Designing a nanobody against a Methanobrevibacter single-stranded DNA-binding protein

The target is a single-stranded DNA-binding protein from Methanobrevibacter sp., and the site is a surface of beta strands and adjoining loops.

Target sequence: MANINQVVLEGNLVKAAELSRWNDGTPYCRFTLANNESYKDKDGNWIDIPSFIDCVCKGAYAESMHKHLLKGRHITITGRIKQSRWTDEAGNKRSAIVIKVNEISLSPGSFQKEGQGLQQNQNQTPAQNQYQNNEPEYDAEADYVDSDIPF

Starting nanobody, 125 residues: QVQLVESGGGLVQAGGSLRLACIASGRTSDILAMAWFRQAPGKEREFVAAILDYNGNTYYGESVKGRFTISRDNAKNTVYLQMNRLKPEDTAVYFCAALTGGSGRLVSSSGYDFWGQGTQVTVSS

A model of the two together, with the target as the first chain:
Amino acid sequence: MANINQVVLEGNLVKAAELSRWNDGTPYCRFTLANNESYKDKDGNWIDIPSFIDCVCKGAYAESMHKHLLKGRHITITGRIKQSRWTDEAGNKRSAIVIKVNEISLSPGSFQKEGQGLQQNQNQTPAQNQYQNNEPEYDAEADYVDSDIPF
Amino acid sequence: QVQLVESGGGLVQAGGSLRLACIASGRTSDILAMAWFRQAPGKEREFVAAILDYNGNTYYGESVKGRFTISRDNAKNTVYLQMNRLKPEDTAVYFCAALTGGSGRLVSSSGYDFWGQGTQVTVSS
């Protein structure tokens, strides 16, 4: 009997997503999101402190979305927490937590700006509503048991 | 593999300034953030400052805000910590650290994968 496992997470990509393939040719896309928590400092000002969350997206959806998952892009994802476990070469047991992404919503025309004045740059591409997140990929083919997660 | 080497520490009078440098080598393209931490004798390691790779944003611990400035020279894979108006309380070993993996907070030392050997800063009254 499957239990509930749902995550909704918002953040900015810290690097362009990496597209790779499993041995059977299945594409997958790895990326890391910076997710901010806000704190009030001693002077009463709000500051945002990021946490970094590793994500993986699989299948044809990952391949089609990869070209949009650029450094600094702001996105919202849905998915589930997945634990990966392995024994390293020294015999130590290791584990990692990643988000197995189901759906990606691209923020329209918004990026968390890099720390320099790139906005004066004229090379703006119209950042349009690329996805309405209203096209559910059929989840019946999600790989439930996966012992070869690359993390 | 990332290797970090700090320099620039030393002895300075209260009110003075020092500039620390941290040179990164190896797989520097994997670095998500560079930070400085410090540890005084008998105390826990304290977050000092950090700079993010992807947007260049900087972050400072409360005790150094307004006095210290972190900056990066990407051409030299070097991160600097300019320390102004130094106080005896700033006396510590300063460590450069690099964050390359996920699942961590920027201001927590446990999130950092690679560390330098540290450089001593001593501020005399």

Numbering is sequential along each chain, not Kabat or IMGT. All structures and binding effects here are computed, not measured.

At the start, the nanobody's CDR3 lies along the target strand carrying I49, P50 and F52. CDR1 reaches target V14 and K15, CDR2 reaches N12, A34 and K71, and the framework meets D41 and K42. Substitutions are always in the nanobody. Each mutant is built on and compared with the incumbent, the best design so far, and is dropped unless it improves on it.

We begin with D30N+N55T+G102L. D30 in CDR1 forms a salt bridge with target K15, N55 has no stable partner, and G102 in CDR3 grazes target F52 and D54. On this prediction, the substitutions would make binding weaker. The mutant has no reliable pose, so contacts cannot say whether the lost charge, the added bulk or something else is responsible.

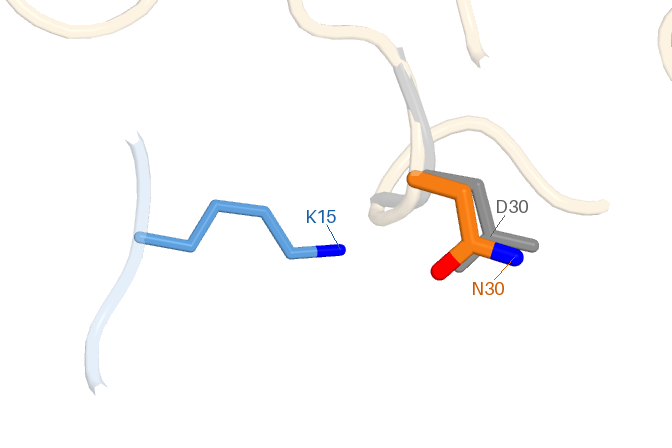
D30N beside target K15, with the mutant laid onto the earlier pose; close-ups show the old side chain in gray, the new one in orange and target residues in blue. These views use one predicted model apiece and draw its polar contacts as dashes; a bond that most other predictions lack is treated as absent in the text.

D30T changes only the aspartate that pairs with target K15. The mutant is predicted to bind about as strongly as the incumbent. The pose shifts and T30 just brushes K15. The salt bridge seems dispensable here, perhaps because an exposed ion pair gains little over contact with water.

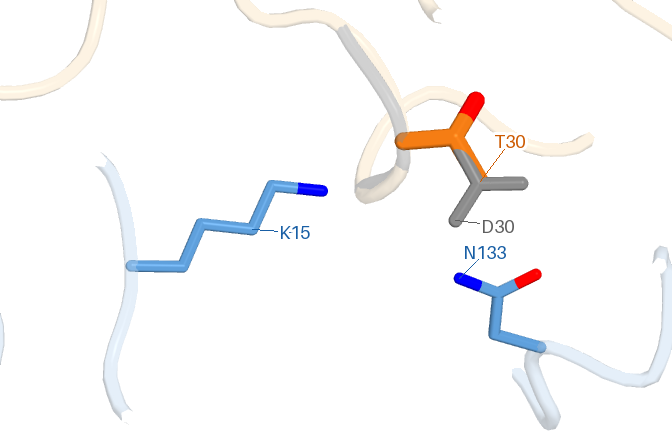
D30T with target K15 and N133, the old binder laid onto the new pose.

L52V shortens a CDR2 leucine that lightly touches target P50 and F52. With it applied, predicted binding is enhanced. The pose shifts and V52 rests against target F52. A compact hydrophobic side chain probably lets the loop sit closer to the ring. This mutant becomes the incumbent.

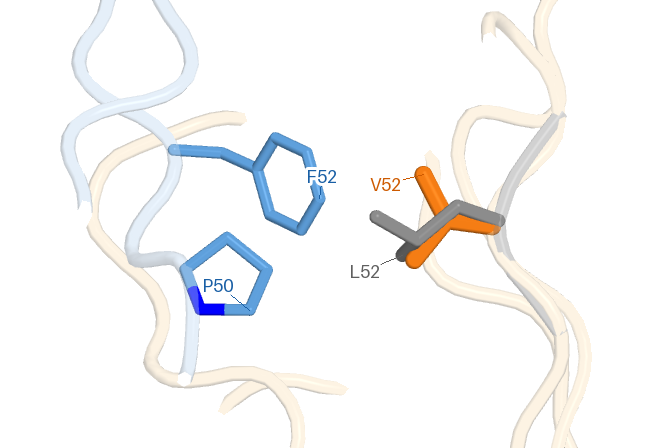
L52V with target P50 and F52, the old binder laid onto the new pose.

In G56R+G102D, G56 starts with no stable contact, while G102 hydrogen-bonds through its backbone to target D54. The modelled interaction loses a great deal of strength against the incumbent. In a shifted pose, R56 pairs with target E114, nanobody Y54 reaches target Q112, and S103 bonds to the backbone of target D54. However, D102 puts a negative charge beside that same aspartate, and the repulsion may outweigh the gains.

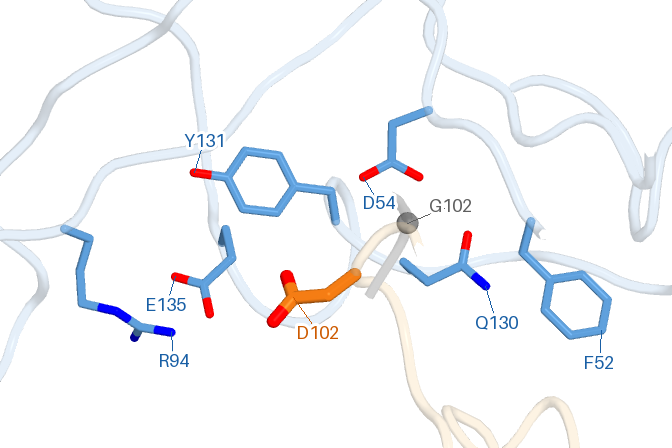
G102D among target F52, D54 and R94.

D30Q+V52I alters the salt bridge to target K15 and the valine against target F52. It would seem that the pair leaves predicted affinity lower. The pose moves, Q30 only skims K15, and I52 touches target P50 as well as F52. Since D30T was tolerated, I suspect the extra bulk at 52, though neither substitution is isolated.

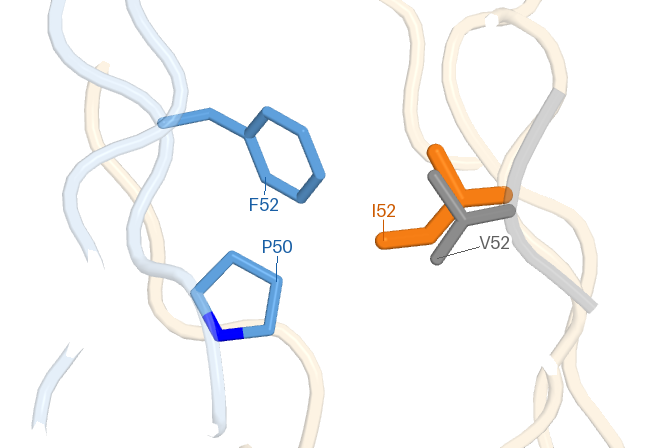
V52I beside target P50 and F52.

R105Q+S108I lies in CDR3, where R105 leans on and hydrogen-bonds to target Y39 and S108 has no lasting partner. As a result of the pair, predicted affinity is gained. In the shifted pose, Q105 lightly touches target P50, S51 and F52, and I108 lies against target I49. The new hydrophobic contact may more than repay the loss of Y39. Both substitutions are carried forward.

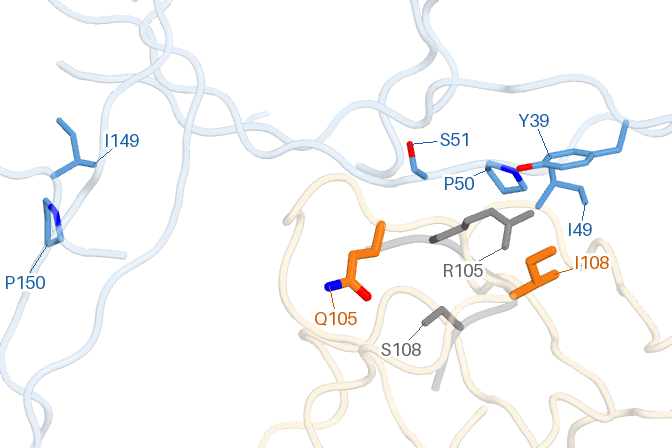
R105Q+S108I with target Y39, I49, P50 and S51.

L99I+L106S changes a leucine against target F52 and another that now touches target E37, Y39 and I49. On this prediction, the pair would make binding stronger. I99 keeps the F52 contact, while S106 only grazes target I49, P50 and S51. The pose shifts, nanobody A33 reaches F52, and Q105 gains a backbone hydrogen bond with it. Shedding bulk may let CDR3 pair more closely with the target strand. This is the new incumbent.

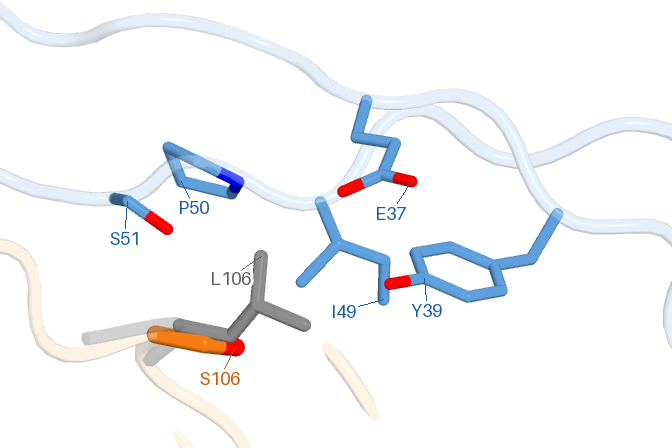
L106S with target E37, Y39, I49, P50 and S51.

In V52M+G102W+Q105S, the old V52 touches target F52, while G102 and Q105 bond backbone to backbone with target D54 and F52 respectively. The mutant is predicted to bind far less strongly than the incumbent. No dependable pose emerges. Tryptophan in place of a closely held glycine could disrupt the strand pairing, but that is a guess.

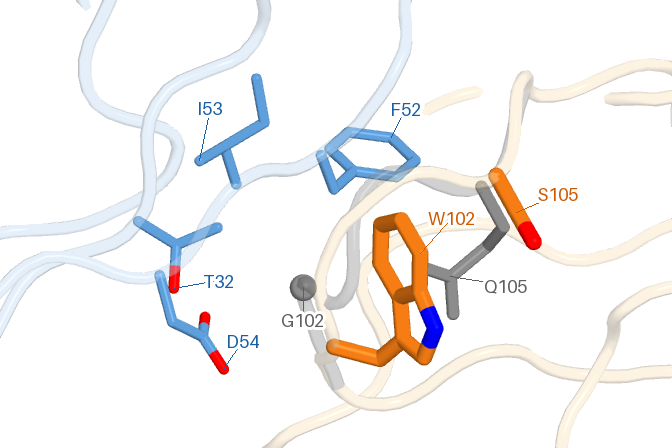
G102W and Q105S with target T32, F52, I53 and D54, the mutant laid onto the earlier pose.

Y54F+G102L changes the CDR2 tyrosine covering target N12, V14, A34, K71 and G72, along with the glycine bonded to target D54. With these applied, predicted binding is greatly reduced. F54 keeps N12, V14 and A34 but loses K71 and G72. L102 trades its backbone bonds for contact with target F151, and S103 loses its backbone bond with target F52. Both patches probably suffer.

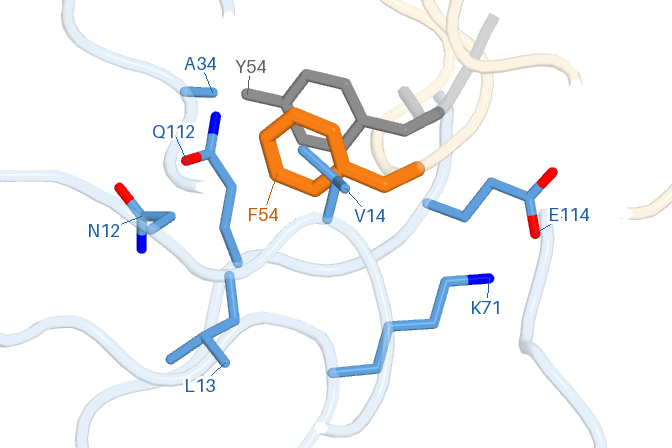
Y54F with target N12, V14, A34 and K71.

G102R+G104N replaces glycines whose backbones pair with target D54 and F52. The modelled interaction loses strength against the incumbent. R102 touches target W86 but sits near the like-charged target R30, and N104 bonds to the backbone of target D54 and I97. S103 loses its bond with target F52, and nanobody Y54 leaves target K71. The new contacts appear to be a poor substitute for regular strand pairing.

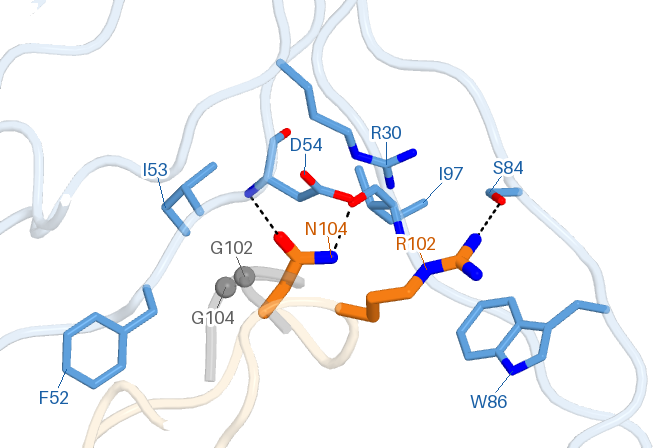
G102R+G104N with target R30, F52, D54, W86 and I97, the old binder laid onto the new pose.

Y54F+G102L+V107A revisits the tyrosine near target V14 and the glycine at target D54, and also trims V107, which touches target P50 and F52 and pairs with the P50 backbone. It would seem that this leaves predicted affinity much lower. There is no trustworthy pose. Y54F+G102L already fared badly, so little can be concluded about V107A.

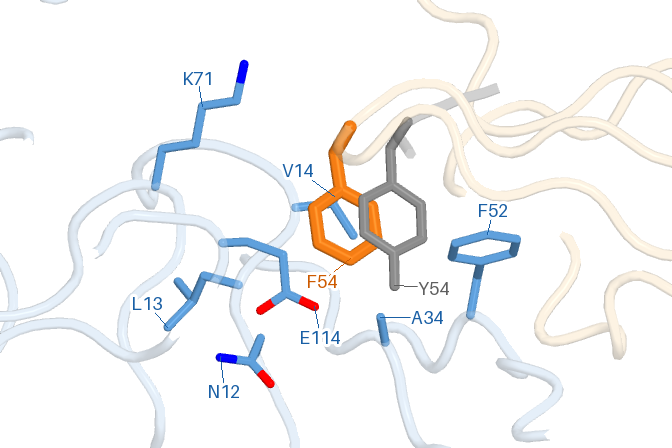
Y54F with target N12, V14, A34, F52 and K71.

Y54H+G102F puts different rings at the same tyrosine, over the target patch around V14, and the same glycine, beside target D54. As a result, much predicted affinity is lost. In a shifted pose, H54 keeps only V14 from that patch and bonds to target Q112. F102 touches target W86 and retains a bond to D54, but S103 and Q105 lose their backbone pairing with target F52. Bulk at 102 plausibly pushes its neighbors off the strand.

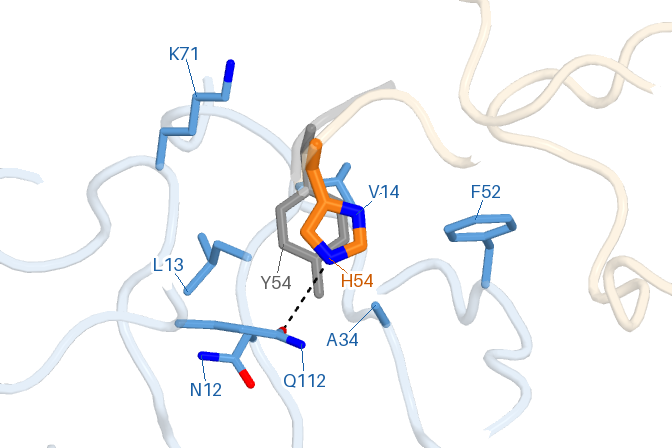
Y54H with target N12, V14, A34, K71 and Q112.

A33Y+S106L enlarges an alanine against target F52 and a serine that brushes target I49, P50 and S51. On this prediction, the pair would make binding much weaker. No pose can be assigned with confidence. Tyrosine may not fit beside F52, and the leucine reverses part of an earlier improvement, but the effects cannot be separated.

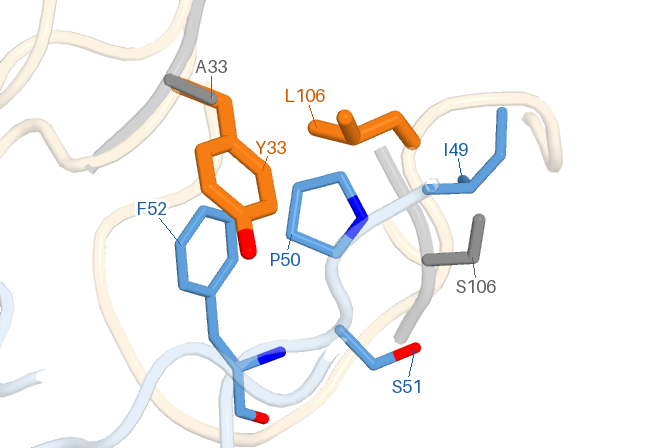
A33Y+S106L with target I49, P50, S51 and F52, the mutant laid onto the earlier pose.

In Y54L+G104L+V107I, the old Y54 covers the target's V14 patch, G104 pairs with target F52, and V107 holds target P50 and F52. The mutant is predicted to bind far less strongly than the incumbent. The pose shifts, with L54 touching only target V14 and K71, L104 meeting I53 and I97, and I107 meeting I49 while keeping P50. Q105 and S106 gain bonds to target S51, but G102, L104 and Q105 no longer pair with the D54 and F52 backbone. CDR3 seems to have slipped out of register.

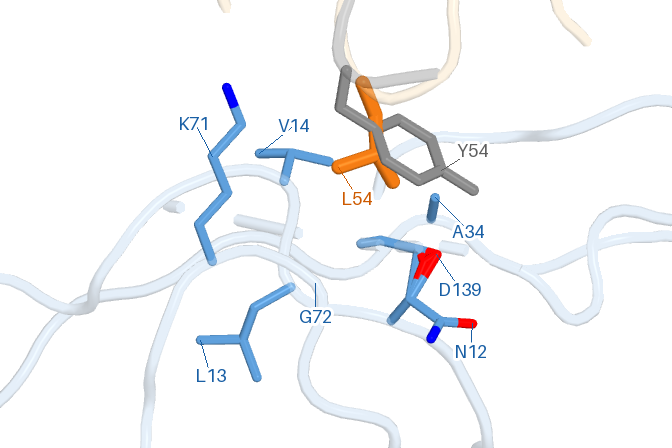
Y54L with target N12, V14, A34, K71 and G72, the old binder laid onto the new pose.

Q105R+I108P changes the glutamine paired with the target F52 backbone and the isoleucine against target I49. With these applied, predicted binding is sharply reduced. The pose is too uncertain to read. Proline restricts the backbone and could distort CDR3, while restoring arginine undoes part of a previous gain.

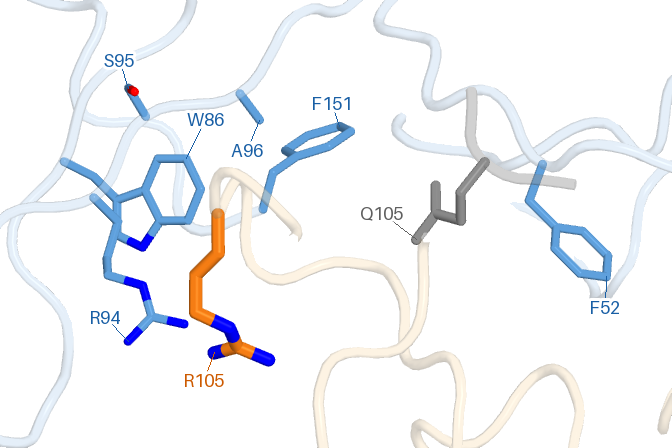
Q105R with target F52, W86 and R94, the mutant laid onto the earlier pose.

In L32I+Y54W+G101A, the old L32 touches target V14 and F52, Y54 spans target N12, V14, A34, K71 and G72, and G101 grazes target D54. The modelled interaction gains strength over the incumbent. I32 adds target T32, W54 keeps all its patch except A34, and A101 still only grazes D54. Nanobody D53 also regains the salt bridge with target K71 that it made at the start. The broad indole and branched isoleucine may fit this surface better, though no single substitution can take the credit. All three are carried forward.

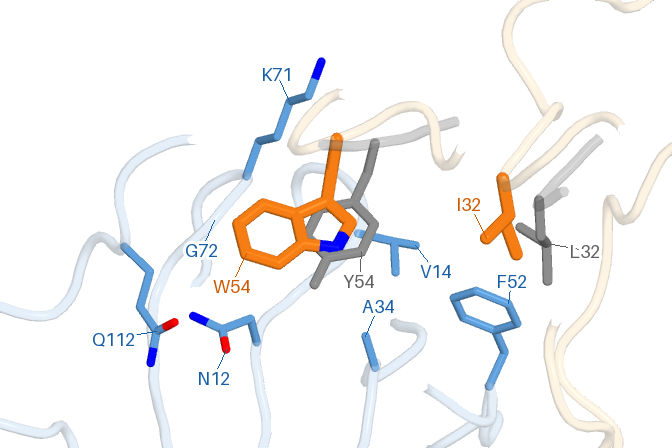
Y54W and L32I with target N12, V14, F52, K71 and G72.

I32L+D53W+W54Y reverts the residues covering target T32, V14 and their surroundings, and replaces the aspartate paired with target K71. It would seem that this leaves predicted affinity lower. The pose shifts, L32 touches only target F52, Y54 only V14 and A34, and W53 finds no stable partner. D30 also loses target K15. Reduced packing and the lost salt bridges probably both contribute.

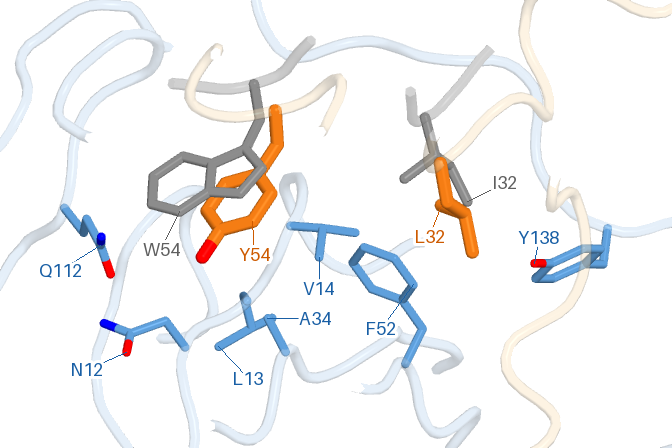
W54Y and I32L with target N12, V14, A34 and F52.

G56R+G102S changes a glycine with no stable contact and the glycine bonded to target D54. As a result, a great deal of predicted affinity is lost. In the shifted pose R56 finds no partner, and S102 touches target F52 and D54 without the backbone bonds. I32 loses target T32, and S103 its pairing with F52. Even serine may be too large at 102, although G56R could be harmful too.

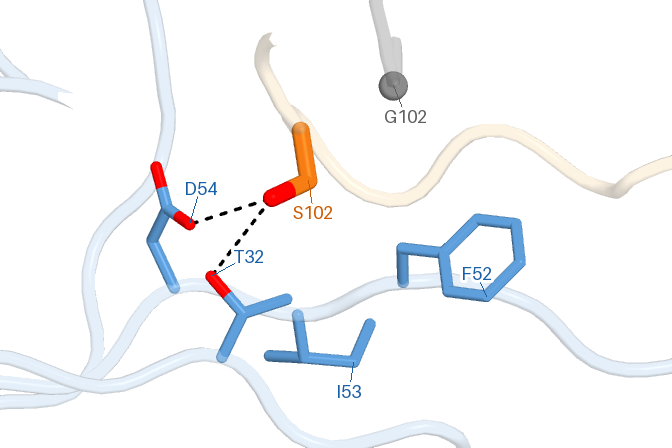
G102S with target T32, F52, I53 and D54.

The best design overall is the start plus L32I+L52V+Y54W+L99I+G101A+R105Q+L106S+S108I. It is predicted to bind far better than the start, with a confidently modelled interface.

Final sequence: QVQLVESGGGLVQAGGSLRLACIASGRTSDIIAMAWFRQAPGKEREFVAAIVDWNGNTYYGESVKGRFTISRDNAKNTVYLQMNRLKPEDTAVYFCAAITAGSGQSVISSGYDFWGQGTQVTVSS

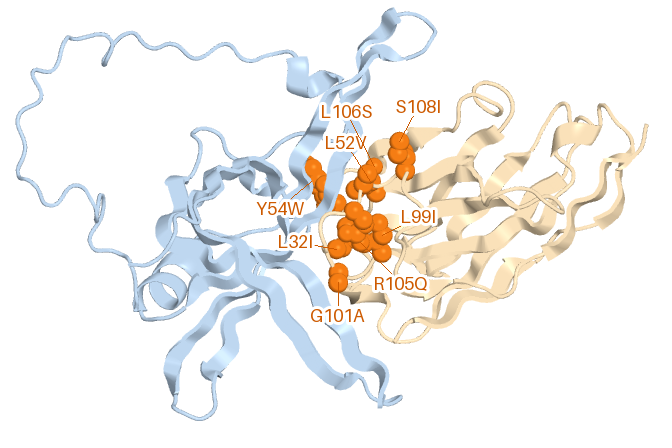
The final complex, with the target in pale blue, the nanobody in pale orange and side chains that differ from the start as orange spheres.

The predictions favor a CDR3 that pairs backbone to backbone with the target strand: G102 with target D54, S103 through Q105 with F52, and V107 with P50. They favor compact hydrophobic side chains around target F52, supplied by nanobody I32, A33, V52, I99 and V107, with Y59 and I108 covering target I49. The best design also has a small serine at 106 and a broad aromatic, W54, over target N12, V14, K71 and G72. Salt bridges join nanobody D53 to target K71, K65 to D41 and D30 to K15, though the last seemed expendable when changed alone.

The predictions argue against replacing G102 or G104, enlarging 33 or 52, putting proline at 108, or using a residue smaller than tyrosine at 54. They also disfavor like charges near target D54 and R30. These warnings come from combined substitutions, so they are inferences. The most consistent is at 102, where every mutant lacking the glycine is predicted to bind more weakly.